# A nanobody against two loops of an ester cyclase

The nanobody covered a patch of an ester cyclase from a Chloroflexota bacterium, made up of a strand running into a proline-rich loop and a second loop emerging from a helix.

Target sequence: MGDARAVVEEKVRLRNADDREGSAALFDERCELEGPGGLKFTGPDGWREMFDLWRAAFPDNALRNVVIRGAGDLCVEEARFVATHTGTLHTPTRVIPPTGSEVDLRYSIVHTVENGRITSFHLYFDQAEMLMQLGLMPLPAAAS

Starting nanobody: EVQLVESGGGLVQAGGSLRLSCVASGIDDMYLLQAWYRQPPGNERDWVATINMVGTASADSVKGRFTVSRDNAKNTLYLQMNSLEPEDTATYYCWDDLYEIWGQGTLVTVSS

Predicted structure:
């Protein structure tokens, strides 16, 4: 019997400890993982792919200011992704070479947890803000 | 149509310098991210240096020796390569992120 909050707290702890396999074990085999820009994965292997995507581009990444709120099987994680872009970022549609830019990106993840396993994982963050921080999108023009 | 054409490669002795150019055609004056890659003989294509809207970054193996720059008025990306080593021998490619295109490459050979 797993508390959804406790499962997500453990996932965050393992993720910040760079424990790829420990964190993967928390995912149900059929878990749907979705994120911006067409990111779509399934199960523990899908989590490993997502883990690797972020670590490859941002080897020093850390989740900071983590707030986790749960209600029944639903659990929301809010935090900041803090890193330096020193590796290649492979998105479904694009390959972004290292830029050396620092990122500090607010994100949220809506989880569903059943039987101590994460069964859905929906990541949200502002892609325009990420691109601006990476130096690939101009800042919005000030109103004039 | 958008094209990238590299030039400036050639044979150089170790310790020497070369400047590579990558001329873009069919591109407006807005350049977001461009990069240099290289492919050593028999190996995979490796990232060398990036220039974006805010600055530059270089691979550790070339840091301090190679400098990426661009002249947007001439639609040209540059790679200044100093203190060349035999390990720098490769075909050098330019890349434009906005259009997702490569140049044809220019060969650099560094003799010992």
């Amino acid at each position: 019997m797993g508390d959804a909050r406790a499962v997500v707290e453990e996932k965050v702890r393992l993720r910040n400890a760079d424990d790829r396999e420990g964190s993967a074990a928390l995912f149900d085999e059929r878990c749907e993982l979705e994120g911006p820009g067409g990111l779509k994965f399934t199960g523990p292997d899908g989590w490993r792919e997502m883990f690797d995507l972020w670590r490859a581009a941002f080897p020093d990444n850390a989740l900071r200011n983590v707030v986790i709120r749960g209600a029944g099987d639903l659990c929301v994680e809010e935090a900041r992704f803090v890193a330096t872009h020193t590796g290649t970022l492979h998105t479904p549609t694009r390959v972004i070479p290292p830029t050396g830019s620092e990122v500090d990106l607010r994100y949220s993840i809506v989880h569903t947890v059943e039987n101590g396993r994460i069964t859905s994982f929906h990541l949200y963050f502002d892609q325009a803000e990420m691109l601006m921080q990476l130096g690939l999108m101009p800042l919005p023009a000030a109103a004039s | 149509e958008v094209q990238l054409v590299e030039s400036g490669g050639g044979l150089v002795q170790a310790g020497g310098s070369l400047r590579l150019s990558c001329v873009a055609s069919g591109i407006d004056d807005m350049y977001l991210l461009q990069a240099w890659y290289r492919q050593p003989p028999g190996n995979e294509r490796d990232w060398v240096a990036t220039i974006n809207m805010v600055g530059t970054a270089s691979a550790d193996s070339v840091k301090g020796r190679f400098t990426v720059s661009r002249d947007n008025a001439k639609n040209t990306l540059y790679l200044q390569m100093n203190s060349l080593e035999p390990e720098d021998t490769a075909t050098y490619y330019c890349w434009d992120d906005l259009y997702e295109i490569w140049g044809q490459g220019t060969l650099v050979t560094v003799s010992s």

Numbering is sequential along each chain, not by an antibody scheme. Every structure here was computed, and every verdict on binding reflects a prediction about the interface rather than a measurement.

The first stretch ran from target Arg94 to Ser101, and the second from Leu134 to Pro138. Initially, the binder's CDR1 lay against target Pro97 and Leu136, CDR2 reached both loops, and CDR3 met target Arg94. Each variant was compared with the parent sequence, meaning the best design up to that point.

## CDR1 and CDR2 beside the two loops

The mutation p.Ala35Ile ranked far worse than the parent sequence. Binder Ala35 in CDR1 had only grazed target Pro97, and with isoleucine there the complex could not be modelled with confidence. A branched side chain may have needed more room than this site offered.

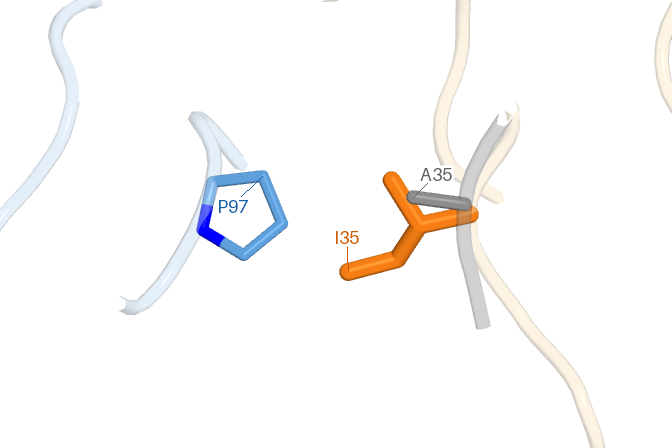
p.Ala35Ile laid onto the parent's pose near target Pro97, with the old side chain gray, the new one orange and the target blue. These views use one predicted model apiece and draw its polar contacts as dashes; the description keeps to bonds found in a majority of the models.

In CDR2, p.Thr50Ile also ranked far worse. Binder Thr50 had hydrogen bonded to the backbone of target Pro98 while resting against Thr99. Isoleucine keeps the branching but lacks the hydroxyl, a plausible reason why no reliable pose emerged.

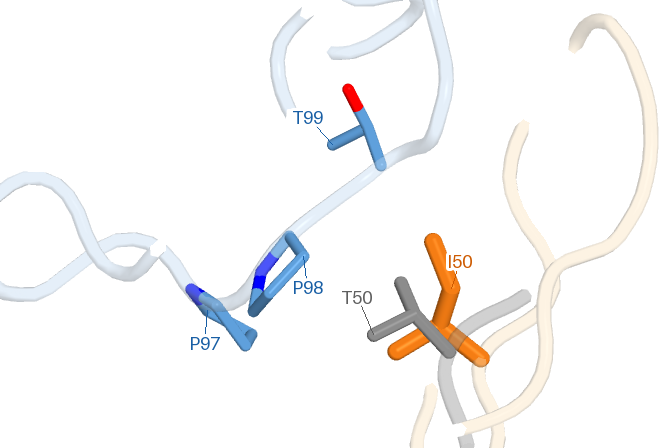
p.Thr50Ile beside target Pro97, Pro98 and Thr99.

Two residues along, p.Asn52Thr ranked better and became the parent sequence. Binder Asn52 had formed a hydrogen bond to the backbone of target Leu134 and touched Gly135. Threonine gave up that bond but lay against both Thr99 and Gly135 of the target. A compact side chain spanning the two loops was apparently worth more here.

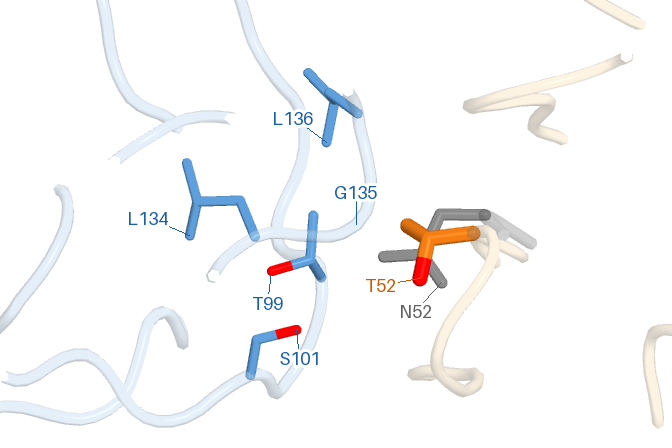
p.Asn52Thr among target Thr99, Leu134, Gly135 and Leu136.

Combining p.Thr52Asp/p.Asp97Leu produced a far worse ranking. The pair put a charge where binder Thr52 had met target Thr99 and Gly135, and removed the salt bridge from binder Asp97 in CDR3 to target Arg94. No trustworthy pose remained, and either mutation could have been responsible.

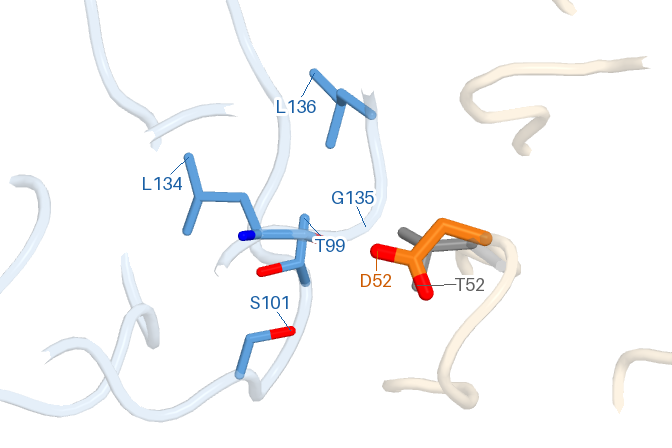
p.Thr52Asp laid onto the parent's pose near target Thr99, Leu134 and Gly135.

With p.Thr56Arg, the design ranked worse. Binder position 56 in CDR2 made only glancing contact with target Thr99, before and after. The long, charged side chain found no new partner, but the contacts did not explain the decline.

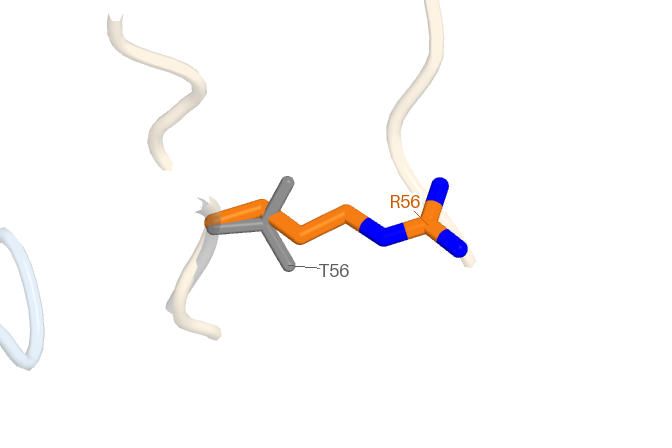
p.Thr56Arg, with no target residue close enough to be drawn.

Next door, p.Ala57Asn ranked below the parent sequence. Binder Ala57 had simply rested on target Thr99. Asparagine kept that contact, reached target Gly100 and added a hydrogen bond to the backbone of target Pro98. Those gains may not have repaid the cost of taking a polar amide out of water.

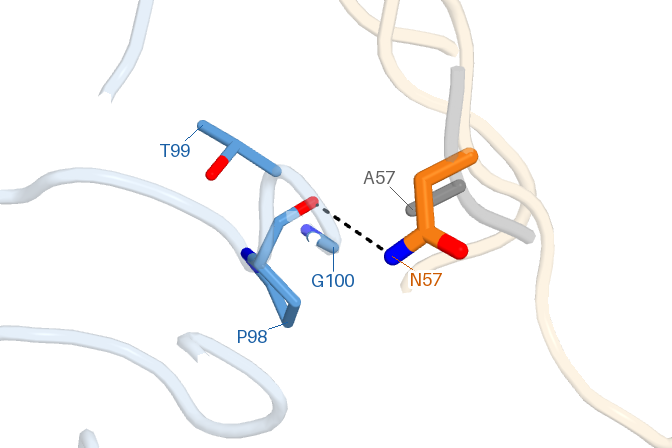
p.Ala57Asn beside target Pro98, Thr99 and Gly100.

The variant p.Thr56Gln ranked worse as well. Like threonine and arginine, glutamine hardly reached target Thr99. Since it is neutral, charge alone could not account for both results. Threonine may instead have suited the local shape of the binder.

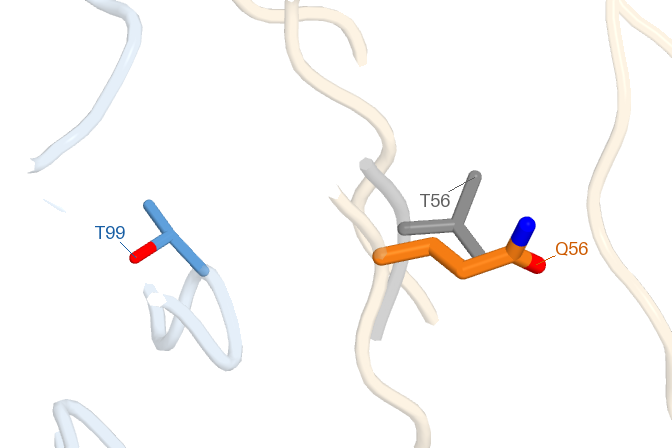
p.Thr56Gln near target Thr99.

For p.Met53Ala, the ranking was essentially unchanged, and the parent sequence stayed. Alanine at this CDR2 position traded methionine's contact with target Pro138 for one with Gly135, while the backbone-to-backbone hydrogen bond to Gly135 survived. That bond needs no particular side chain, which probably explained the tolerance.

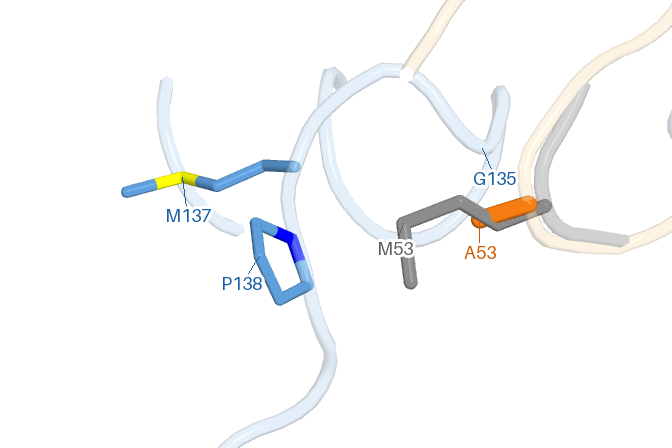
p.Met53Ala beside target Gly135, Met137 and Pro138.

## The surface between Arg94 and Leu136

Back in CDR1, p.Leu33Ser ranked far worse. Binder Leu33 had lain against target Pro97 and Leu136, joining a nonpolar residue from each loop. Small, polar serine presumably could not fill that space, and the prediction gave no dependable pose.

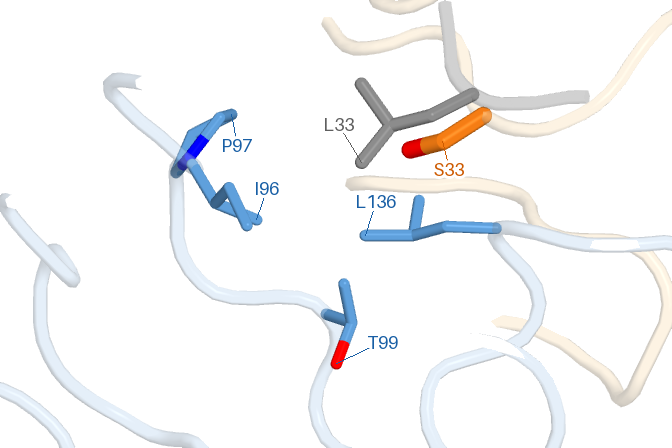
p.Leu33Ser among target Ile96, Pro97, Thr99 and Leu136.

A far worse ranking followed p.Asp97Pro. The binder's new proline touched target Pro97, but the salt bridge to target Arg94 was gone. Binder Leu32 also lost target Leu136 and Pro138, and framework Trp47 lost target Pro97. Such scattered losses suggested that proline's rigid backbone had altered how the nanobody sat.

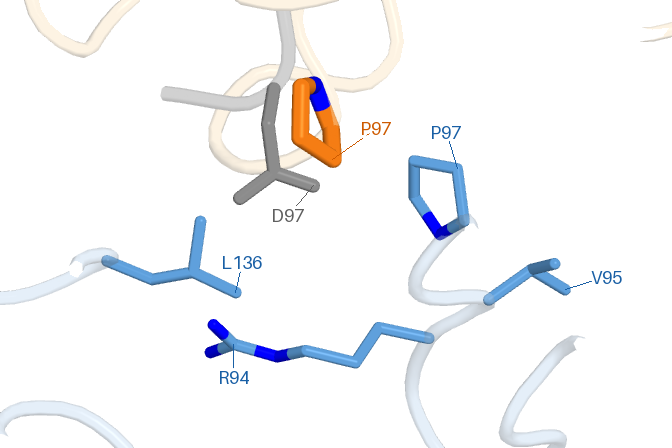
p.Asp97Pro near target Arg94, Val95, Pro97 and Leu136.

At the same position, p.Asp97Tyr ranked better and was carried forward. In place of the salt bridge, binder Tyr97 made a backbone hydrogen bond to target Arg94 and packed against Arg94, Ile96 and Leu136. Binder Glu100 now paired with the arginine's charge, and binder Trp95 reached target Pro97.

CDR2 paid a price: Thr50 lost its packing on target Thr99, Thr52 left target Gly135, and Met53 lost its backbone bond to that glycine. Covering nonpolar surface with an aromatic ring, while another acid served the arginine, seemed to outweigh these losses.

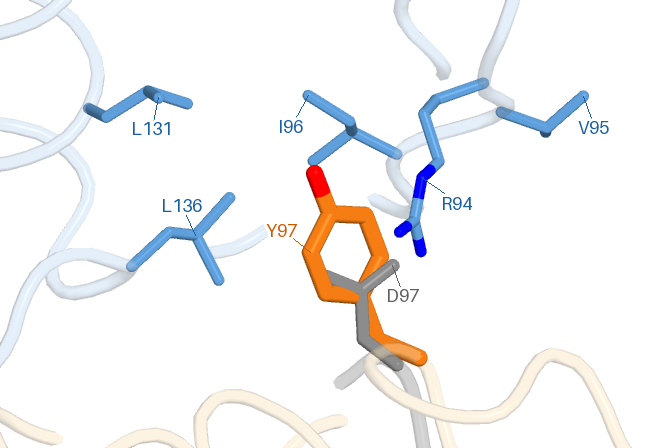
p.Asp97Tyr among target Arg94, Ile96, Leu131 and Leu136.

The double mutation p.Leu33Lys/p.Val54Met ranked far worse. Binder Leu33 had touched target Pro97 and Leu136, and Val54 in CDR2 had touched target Gly135, but the variant could not be placed with confidence. A charge between nonpolar residues was a likely problem, although methionine's part could not be separated.

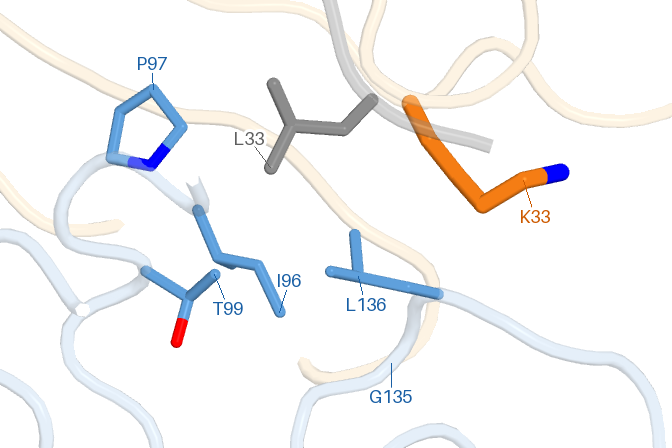
p.Leu33Lys among target Ile96, Pro97, Gly135 and Leu136.

When p.Ala35Pro was tried, it ranked far below the parent sequence and yielded no convincing pose. Binder Ala35 had still only brushed target Pro97. With isoleucine and proline both faring badly, alanine probably mattered for the binder's own structure, where proline would remove a backbone hydrogen bond donor.

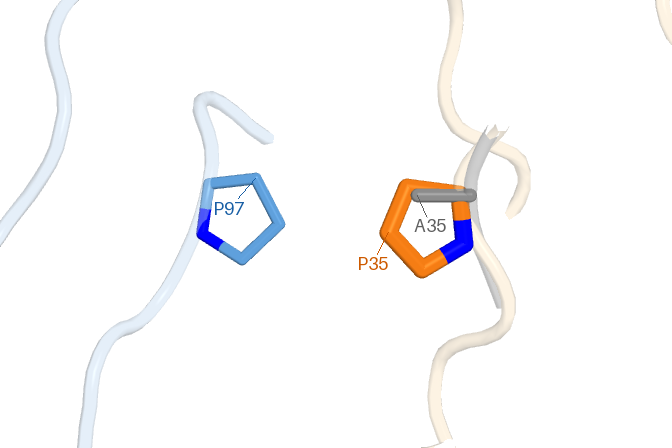
p.Ala35Pro laid onto the parent's pose near target Pro97.

## The two ends of the patch

Together, p.Met53Leu/p.Leu98Trp ranked better, and both entered the parent sequence. Binder Met53 had by then been left skimming target Gly135. Leucine there had the backbone-to-backbone bond again and packed against target Gly135, Met137 and Pro138, while binder Thr52 regained Gly135.

In CDR3, Leu98 had scarcely met target Arg94, whereas Trp98 formed a backbone hydrogen bond to it. Both ends of the patch thus appeared better held, but neither mutation was tested alone, so the credit belonged to the pair.

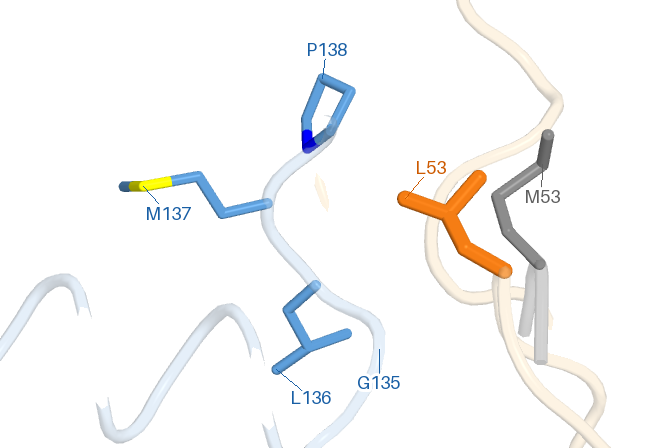
p.Met53Leu beside target Gly135, Leu136, Met137 and Pro138.

## Around the target's Pro97

The substitution p.Leu33Met ranked worse. Methionine kept leucine's contacts with target Pro97 and Leu136 and added Ile96, and binder Trp47 regained target Pro97. However, binder Trp98 lost its backbone bond to target Arg94. The longer, more flexible side chain may have nudged the interface out of register.

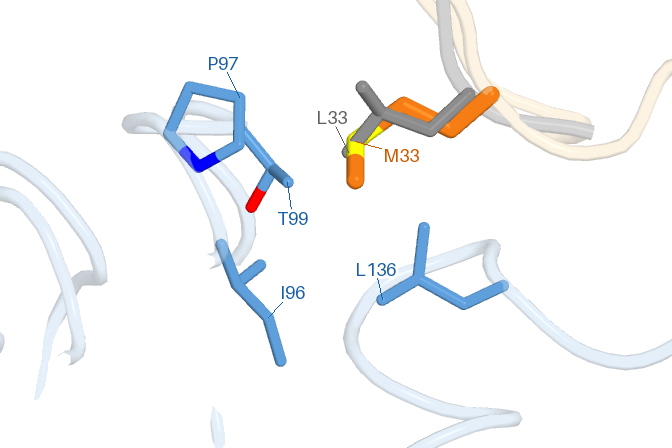
p.Leu33Met among target Ile96, Pro97, Thr99 and Leu136.

Changing the same residue with p.Leu33Thr ranked far worse. Threonine kept target Leu136 and hydrogen bonded to the backbone of target Gly135, but no longer reached target Pro97, although binder Trp47 did. A polar bond to one loop seemed a poor replacement for nonpolar contact with both.

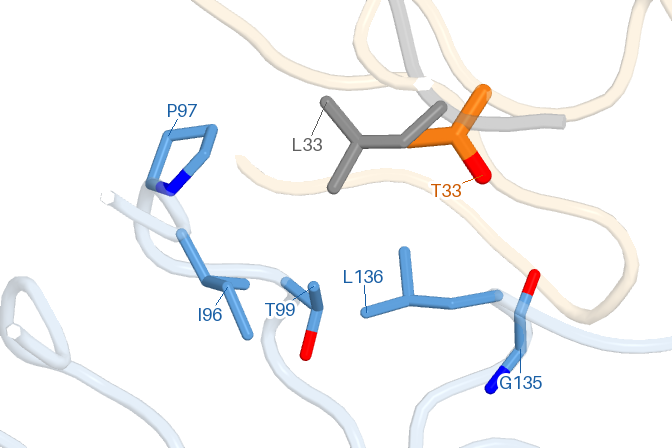
p.Leu33Thr among target Pro97, Thr99, Gly135 and Leu136.

The pair p.Leu33Ile/p.Tyr97Leu ranked worse than the parent sequence. Binder Ile33 held target Leu136 but lost target Pro97. Binder Leu97 kept the backbone bond to target Arg94 and the contacts with Ile96 and Leu136, yet no longer packed on the arginine. Binder Glu100 also stopped packing there, while binder Tyr31 gained target Pro138. Both mutations thinned the contacts, so neither could be singled out.

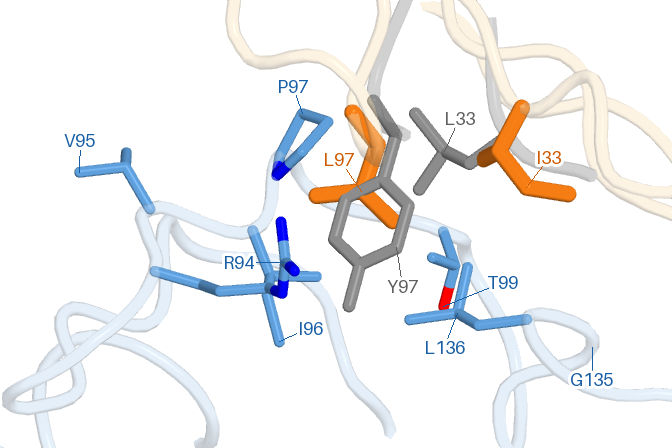
p.Leu33Ile/p.Tyr97Leu near target Arg94, Ile96, Pro97 and Leu136.

Repeated on the current parent sequence, p.Thr50Ile again ranked far worse. This time there was a pose: isoleucine lay against target Pro97 and Thr99, but the hydrogen bond to the backbone of target Pro98 was absent. Binder Trp47 gained target Pro97, and binder Trp98 lost its bond to target Arg94. The same result in two backgrounds supported a role for threonine's hydroxyl.

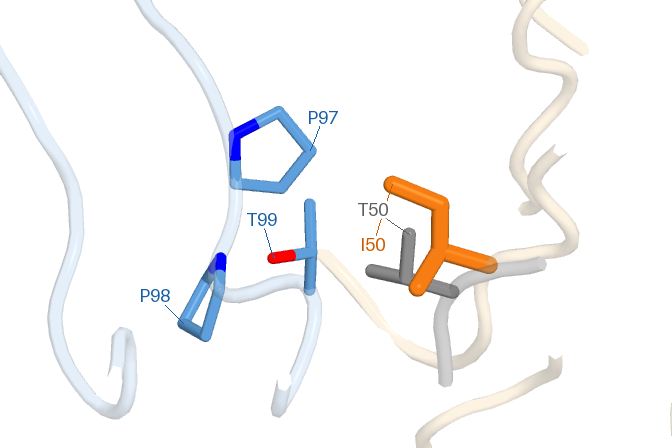
p.Thr50Ile in the later background, beside target Pro97, Pro98 and Thr99.

## The whole interface

The best design carried p.Asn52Thr/p.Met53Leu/p.Asp97Tyr/p.Leu98Trp. It ranked far better than the starting nanobody, and its interface was predicted with confidence.

Final nanobody: EVQLVESGGGLVQAGGSLRLSCVASGIDDMYLLQAWYRQPPGNERDWVATITLVGTASADSVKGRFTVSRDNAKNTLYLQMNSLEPEDTATYYCWDYWYEIWGQGTLVTVSS

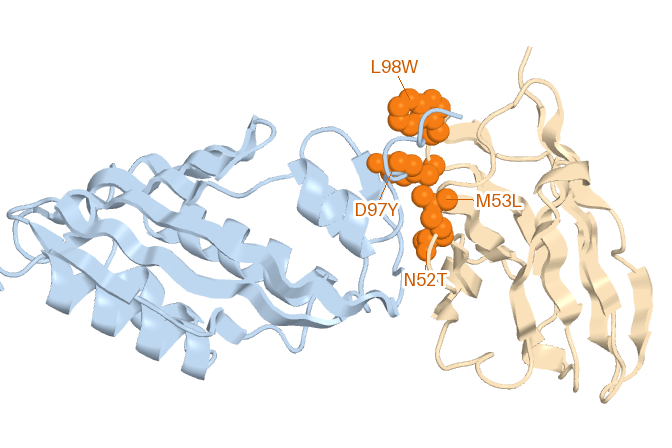
The whole final complex, with the target pale blue, the binder pale orange and the side chains that differ from the start as orange spheres.

The predictions favored a binder that held both loops at once. At binder position 33, that meant leucine spanning target Pro97 and Leu136. At 50 it meant threonine, bonded to the backbone of target Pro98, and at 52 a compact, neutral threonine between target Thr99 and Gly135. Position 53 offered its backbone to target Gly135 and seemed less particular about its side chain.

Toward target Arg94, the models preferred an aromatic tyrosine at binder position 97, also covering target Ile96 and Leu136, with binder Glu100 supplying the negative charge. Tryptophan at binder position 98 was supported only in combination with Leu53.

The predictions argued against polar replacements for binder Leu33, loss of the hydroxyl at 50, proline at 35 or 97, and larger side chains at 35, 56 or 57. Extra contacts alone did not ensure a better ranking, as Asn57 and Met33 showed. What the models favored was close nonpolar packing that left the hydrogen bonds to target Arg94, Pro98 and Gly135 in place together.